A glutamate stood out at this site, offering its negative charge from a loop just beyond a helix lined with alanines. It belonged to our target, a response regulatory domain-containing protein from Chloroflexota.

The target sequence was: MLQRILVVEDNPDNMYVVDRVLTHQGYAVNQATSGEEALTLAAAEPFELILMDMQMPGLDGYATVRAMRELPGLDSVPVIAVTANSMPGDRERSMEAGCTDYLAKPISTRDLVQLVEHYLGGIRGGENSDR

We began with this antibody Fv, numbered sequentially along each chain: VH: EVQLVQSGAEVKKPGSSVKVSCKASGGTSSDRVANWVRQAPGQGLEWMGGIIPVIDLTNYAQKFQGRVTITADESTSTAYMELSSLRSEDTAVYFCARFYVTRRSLSVIWGQGTMVTVSS VL: QSVLTQPPSASGTPGLRVTISCSGSSSNIGSSSGNWYQHLPGTAPKLLIHSSDERASGVPDRFSGSKSGTSASLAISGLQSEDEADYYCAAIDVKNGTLVFGGGTKLTVL

Predicted complex (target, then binder):
């Protein structure tokens, strides 16, 4: 069964690219475009990893992660922060909110795949696996 | 194991309100998502709304918006659904369902159902 | 008028395979999972499939689920008479924050 990732991203073009890359690597992706959508999904569906854009309008990514960590069963789910890295301490702030790790924008697709595989052990060669 | 026990059957007149309770027992916390689903005679399952008590987040189906209120009392591990301005088409069995979510699995535990009959 | 579209009935022969389809949209199955419930009248529903393709605890491995785009499918292999029931697909509609059900499929085992 495919490992399932929640991707939280409000820009539809960015969402499309991330979904395509992760799906190509053999992951199943569910999508949220706001913190409230993300909380709704995370409360009702299991995810093995969450990719969280930290600069969303409305409920920001930091507040969203804090709320998620209060949900039963989500305390150990890896949360990777995606942030502009435009301020000193952005990494530390993400970890204080409850994130597990961090990716700076602009996102390298190679770095994204490597980091997700690090936390999930990844389905190797999803596009190249014939068996 | 967690068991969900709902309040008993009710007979109501049109225009009144009903409040159905759903108590979790058997040892786990009240921090679960509580959803309310009904089934009218001859009809399918219909989600009414839900609450995530720990963050006080409620969502309601558009059909019931303005008539339904879902609350939770964490000290008693009890969720409530109140439906106002009752009509005959609200005659149904009302279920509460709790979702238990981990990173790998979903368990859904259901109450036994509460029959609500709306008649003149 | 269900948000998710299922055939109203299906039938199958004991020992064979049956599939039940569920058609949704980009805001529900397309963005979330297509899940499945079994419902016997007079009882509470029972979760069969979550995460589109994962069996719930205690569900026999002859039940399987899948998702493709905005559609979900339930398959039952080795069909047994006790599988005669109503089957509902369900999904989160992420834009509205709601749980949506299909209209249900009555499965008859002949």

That glutamate was Glu48, and it formed a salt bridge with heavy-chain Arg104. Nearby, the target's Ala43 and Ala44 lay against hydrophobic antibody side chains. Every structure here, and every gain, loss or tie, was a computed estimate rather than a measurement.

## Trial 1: light-chain 51

We first tried threonine in place of light-chain Ser51, in CDR-L2. The serine rested against the target's Arg4 and hydrogen-bonded to it through its own backbone.

The variant was predicted to bind worse than the starting design, which remained the current lead. Threonine kept those contacts and also reached the target's Pro46, so the contacts did not explain the decline.

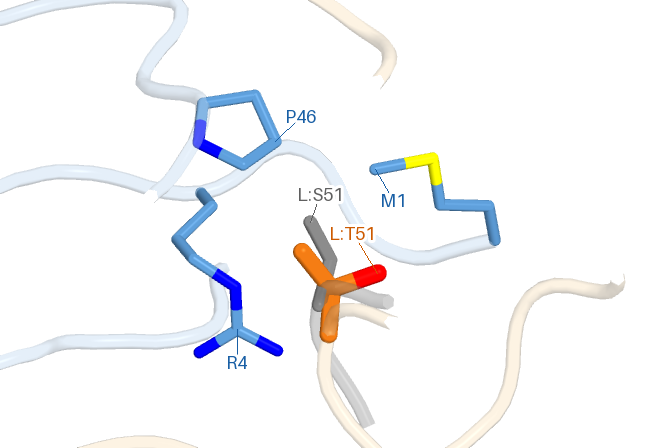
Threonine in place of light-chain Ser51 near the target's Met1, Arg4 and Pro46, with the old side chain gray, the new one orange and target residues blue. Throughout, dashed lines are the polar contacts of just the one model drawn; only those that persist from model to model count as bonds in the text.

## Trial 2: light-chain 54 and 97

Two mutations came together: threonine in place of light-chain Glu54, which lay against the target's Met1, and asparagine in place of light-chain Gly97, which grazed its Thr40.

In silico, the pair badly underperformed the current lead. No reliable binding pose emerged, and neither mutation could be blamed individually.

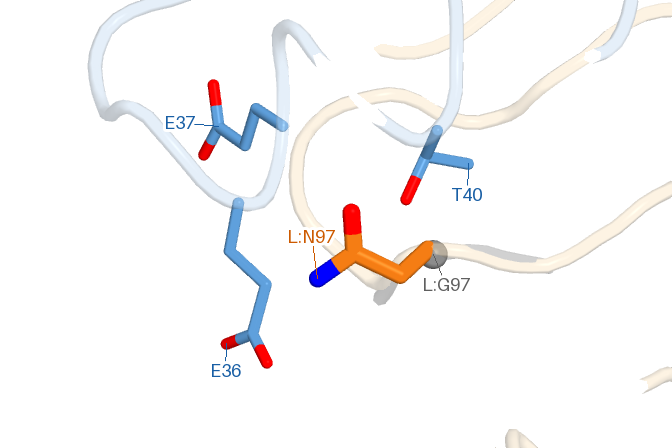
Asparagine in place of light-chain Gly97, laid onto the earlier pose beside the target's Glu36, Glu37 and Thr40.

## Trial 3: heavy-chain 104 and light-chain 92

Next came tyrosine in place of heavy-chain Arg104, the partner of Glu48, and histidine in place of light-chain Ile92, which contacted the target's Leu41 and Ala44.

Predicted binding was far worse, and the complex could not be modelled with confidence. Tyrosine could not supply arginine's charge, and histidine brought polarity to a hydrophobic patch. Either might have been responsible.

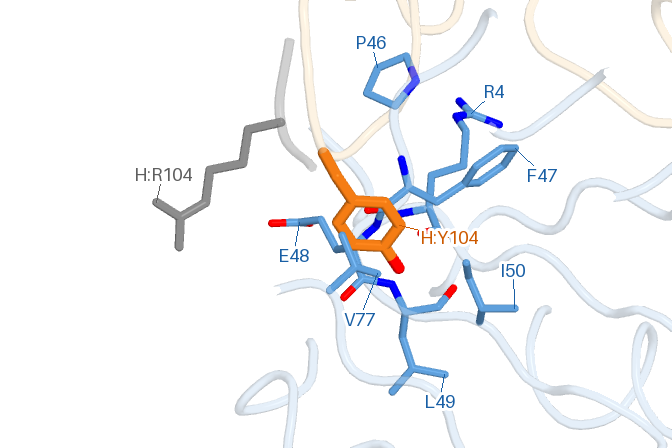
Tyrosine in place of heavy-chain Arg104, laid onto the earlier pose near the target's Pro46, Phe47, Glu48 and Val77.

## Trial 4: light-chain 97

Here we had leucine in place of light-chain Gly97, the CDR-L3 residue that only brushed the target's Thr40.

The modelled interface improved, and this variant became the current lead. Leucine settled against the target's helical Glu36 and Glu37. Even glutamates have nonpolar methylene groups, and covering those with a hydrophobic side chain probably helped.

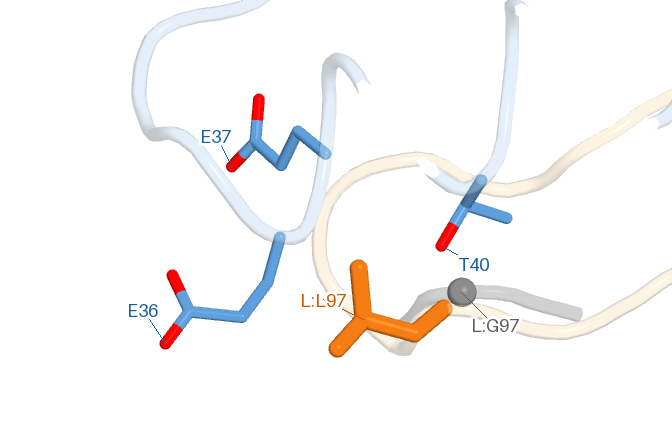
Leucine in place of light-chain Gly97, with the target's Glu36, Glu37 and Thr40.

## Trial 5: heavy-chain 105

This trial put glycine in place of heavy-chain Ser105, a CDR-H3 residue that skimmed the target's Pro46.

The modelled interface deteriorated sharply. Glycine still skimmed Pro46, but light-chain Ser33 lost its backbone hydrogen bond to the target's Glu45, and light-chain Val94 lost contact with Glu37. A more flexible loop may have unsettled the fit well beyond the mutation.

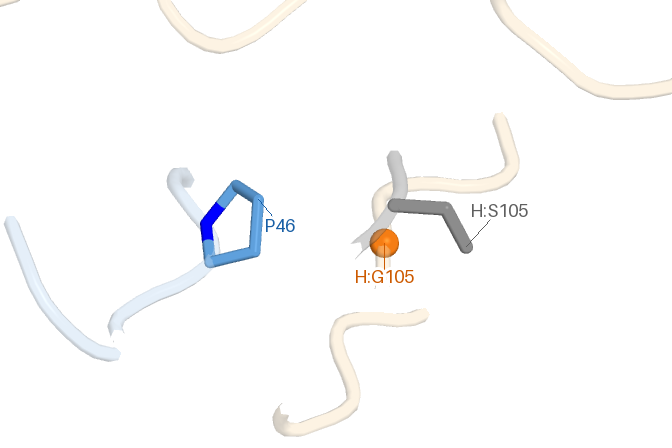
Glycine in place of heavy-chain Ser105, beside the target's Pro46.

## Trial 6: light-chain 51

We then had asparagine in place of light-chain Ser51, whose backbone still hydrogen-bonded to the target's Arg4.

This design was predicted to bind much worse than the current lead and yielded no trustworthy pose. Taken with threonine, it suggested that there was little room here for anything larger than serine.

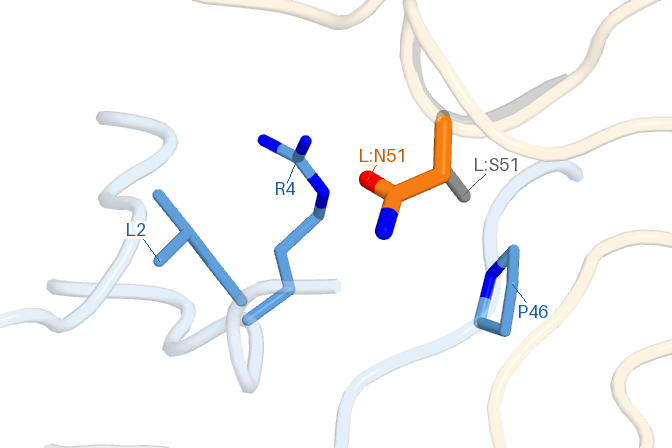
Asparagine in place of light-chain Ser51, laid onto the earlier pose near the target's Leu2, Arg4 and Pro46.

## Trial 7: heavy-chain 34 and light-chain 31

Valine in place of heavy-chain Ala34, which had no stable target contact, accompanied arginine in place of light-chain Ser31. That CDR-L1 serine shared a backbone-to-backbone hydrogen bond with the target's Gln31, on a strand.

The pair outperformed the current lead in silico, and both mutations were carried forward. Arginine kept the backbone bond, lay along Gln31 and formed a salt bridge with the target's Glu37. Elsewhere, heavy-chain Arg103 traded packing against Glu48 for a salt bridge with it. Charge pairing was a plausible reason, although valine, still without steady target contact, might have contributed indirectly.

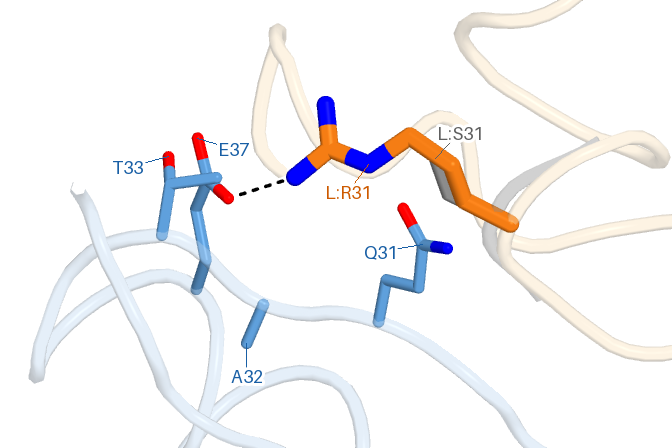
Arginine in place of light-chain Ser31, with the target's Gln31, Ala32, Thr33 and Glu37.

## Trial 8: heavy-chain 33

The mutation was glutamate in place of heavy-chain Val33, in CDR-H1, where valine sat against the target's Ala43.

Predicted binding worsened. Glutamate still touched Ala43, and heavy-chain Leu57 gained contact with the target's Leu39. The likely cost was an unpaired negative charge beside the alanines of an already acidic surface.

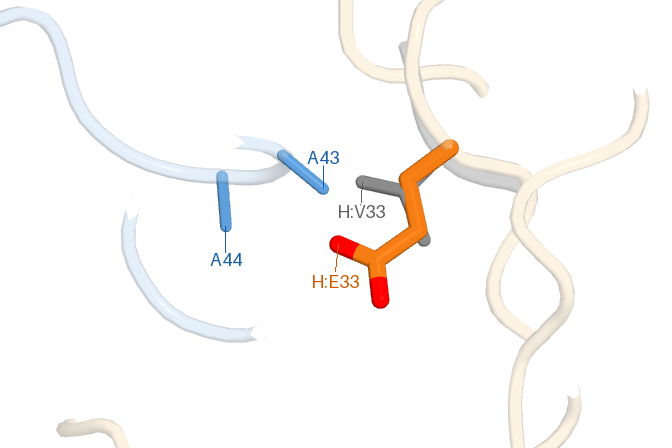
Glutamate in place of heavy-chain Val33, near the target's Ala43 and Ala44.

## Trial 9: heavy-chain 30 and light-chain 94

We tried tryptophan in place of heavy-chain Ser30, which touched the target's Pro72, with arginine in place of light-chain Val94, which touched its Glu37 and Leu41.

The variant underperformed by a wide margin in silico. Tryptophan found no lasting contact, while arginine kept Leu41, left Glu37 and hydrogen-bonded to the target's Gln31 backbone. Despite gains elsewhere, heavy-chain Arg32 lost its packing against the target's Ala43 and its hydrogen bonds to the backbones of Ala42 and Pro72. That disruption may have mattered, but it could not be assigned to either mutation.

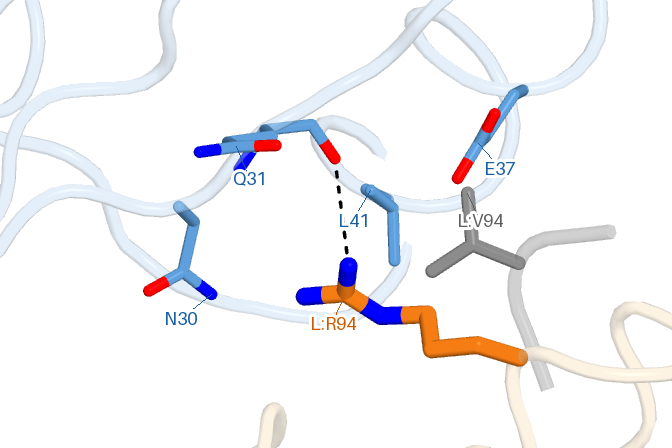
Arginine in place of light-chain Val94, with the target's Asn30, Gln31, Glu37 and Leu41.

## Trial 10: heavy-chain 30 and light-chain 33

Isoleucine in place of heavy-chain Ser30, the neighbour of Pro72, came with glutamine in place of light-chain Ser33, which hydrogen-bonded to the target's Asn30 and Glu45.

Together they were predicted to bind worse. Isoleucine made no consistent contact. Glutamine reached the target's Arg4 and kept the Asn30 bond, but now hydrogen-bonded to Glu45 only through its own backbone. Heavy-chain Arg32 lost the same contacts as in the previous trial, hinting that bulk at heavy-chain 30 displaced it, though neither trial isolated that effect.

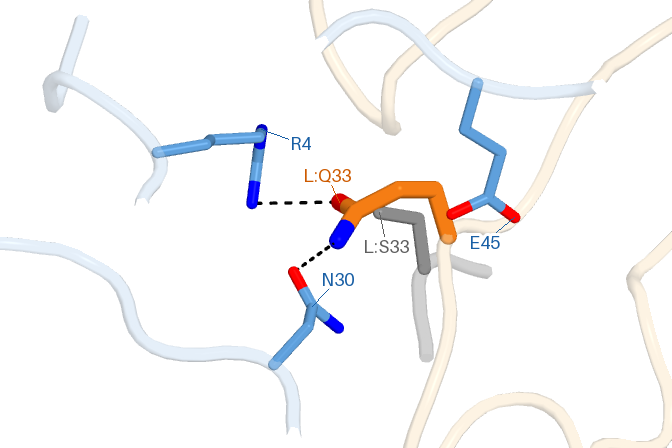
Glutamine in place of light-chain Ser33, with the target's Arg4, Asn30 and Glu45.

## Trial 11: heavy-chain 32

Now came methionine in place of heavy-chain Arg32. This CDR-H1 arginine hydrogen-bonded to the target's backbone at Ala42, Pro72 and Gly73, while nestling against Ala43, Leu71 and Leu74.

There was a large deterioration in the modelled interface. Methionine still met Ala43 and Leu71, but the hydrogen bonds disappeared, as did heavy-chain Arg103's salt bridge to Glu48. Apparently a long nonpolar chain could not replace the guanidinium group that tied the target's helix to its nearby loop.

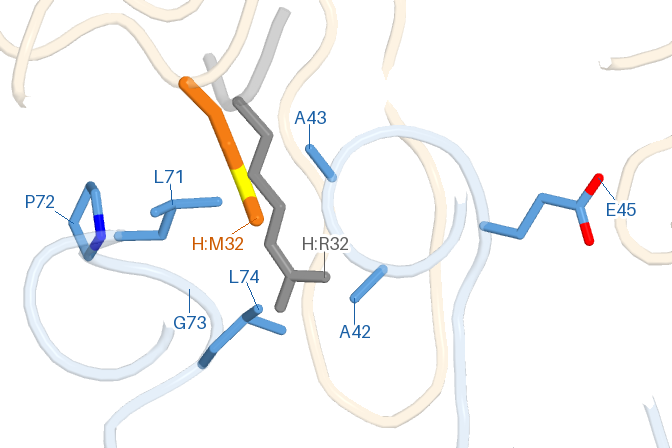
Methionine in place of heavy-chain Arg32, near the target's Ala42, Ala43, Leu71, Pro72, Gly73 and Leu74.

## Trial 12: heavy-chain 33

This time it was serine in place of heavy-chain Val33, against the target's Ala43.

The design was predicted to bind better and became the current lead. Serine retained the contact and added a hydrogen bond to the Ala43 backbone. Heavy-chain Leu57 met the target's Leu39, but it had also done so with glutamate here. The likelier advantage was a small, neutral hydroxyl able to donate a hydrogen bond, which neither valine nor glutamate offered.

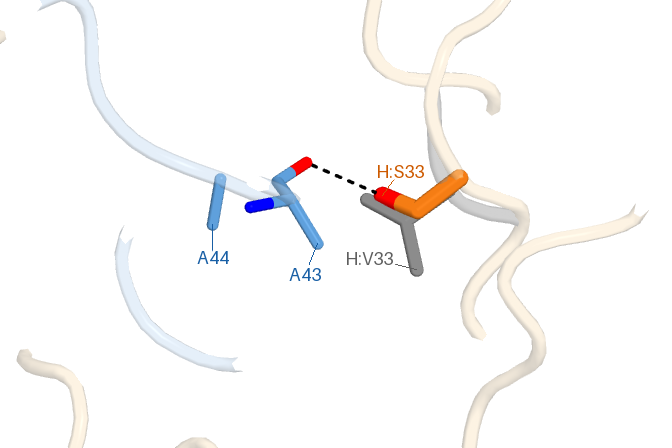
Serine in place of heavy-chain Val33, beside the target's Ala43 and Ala44.

## Trial 13: heavy-chain 32

We tried lysine in place of heavy-chain Arg32, which still bonded to the target's backbone at Ala42, Pro72 and Gly73 and packed among the surrounding residues.

Lysine underperformed in silico. It retained only packing against Pro72, and other contacts slipped, including heavy-chain Ser33 against Ala43. Considered alongside methionine, this suggested that neither charge nor length sufficed without arginine's flat spread of hydrogen-bond donors.

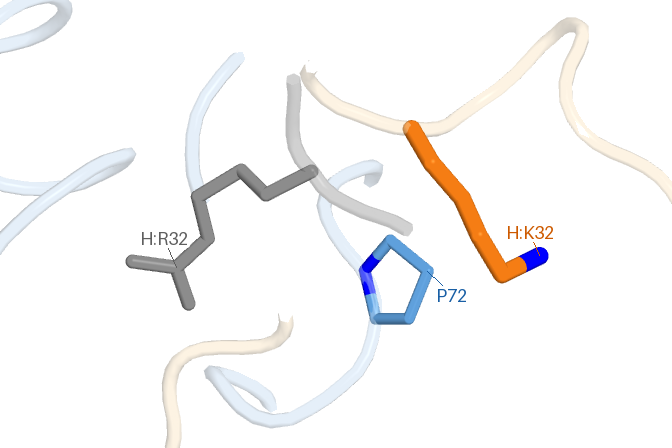
Lysine in place of heavy-chain Arg32 near the target's Pro72, with the old binder laid onto the new pose.

## Trial 14: light-chain 31

This trial put glycine in place of light-chain Arg31, which held the target's Gln31 and paired with its Glu37.

Predicted binding fell steeply. Glycine merely brushed the target's Asn30 and Gln31, losing the salt bridge, the packing and even the backbone bond that serine had made. This supported a role for arginine, though glycine's flexibility may have added to the loss.

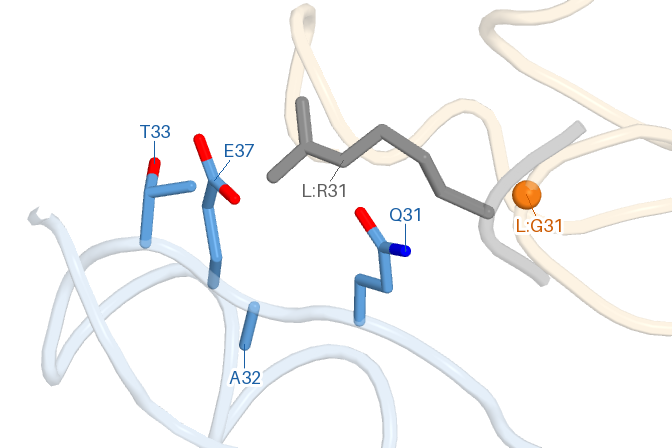
Glycine in place of light-chain Arg31, with the target's Gln31, Ala32, Thr33 and Glu37.

## The design and its lessons

The best design overall came from trial 12: VH: EVQLVQSGAEVKKPGSSVKVSCKASGGTSSDRSVNWVRQAPGQGLEWMGGIIPVIDLTNYAQKFQGRVTITADESTSTAYMELSSLRSEDTAVYFCARFYVTRRSLSVIWGQGTMVTVSS VL: QSVLTQPPSASGTPGLRVTISCSGSSSNIGRSSGNWYQHLPGTAPKLLIHSSDERASGVPDRFSGSKSGTSASLAISGLQSEDEADYYCAAIDVKNLTLVFGGGTKLTVL

It carried heavy-chain Ser33 and Val34 with light-chain Arg31 and Leu97. Its interface was modelled with confidence, and it was predicted to bind far better than the start.

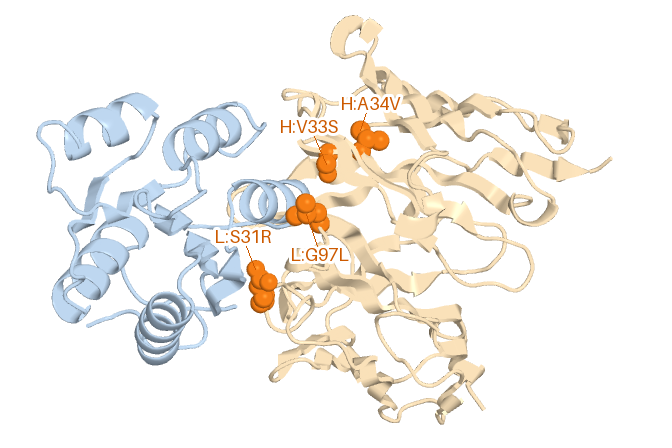
The whole final complex, with the target pale blue, the binder pale orange and side chains that differ from the start as orange spheres.

The predictions favored hydrogen-bond donors facing the target's exposed backbone: arginine at heavy-chain 32 for Ala42, Pro72 and Gly73, and serine at heavy-chain 33 for Ala43. They favored arginine at light-chain 31, opposite the target's Glu37, and leucine at light-chain 97, against Glu36 and Glu37.

The best model also kept heavy-chain Arg104 on the target's Glu48, light-chain Ser33 on Asn30 and Glu45, and hydrophobic light-chain Ile92 and Val94 around Leu41, although these were changed only in paired mutations.

The predictions argued against glutamate at heavy-chain 33, methionine or lysine at heavy-chain 32, glycine at heavy-chain 105 or light-chain 31, and enlarging light-chain Ser51 or, less certainly, heavy-chain Ser30.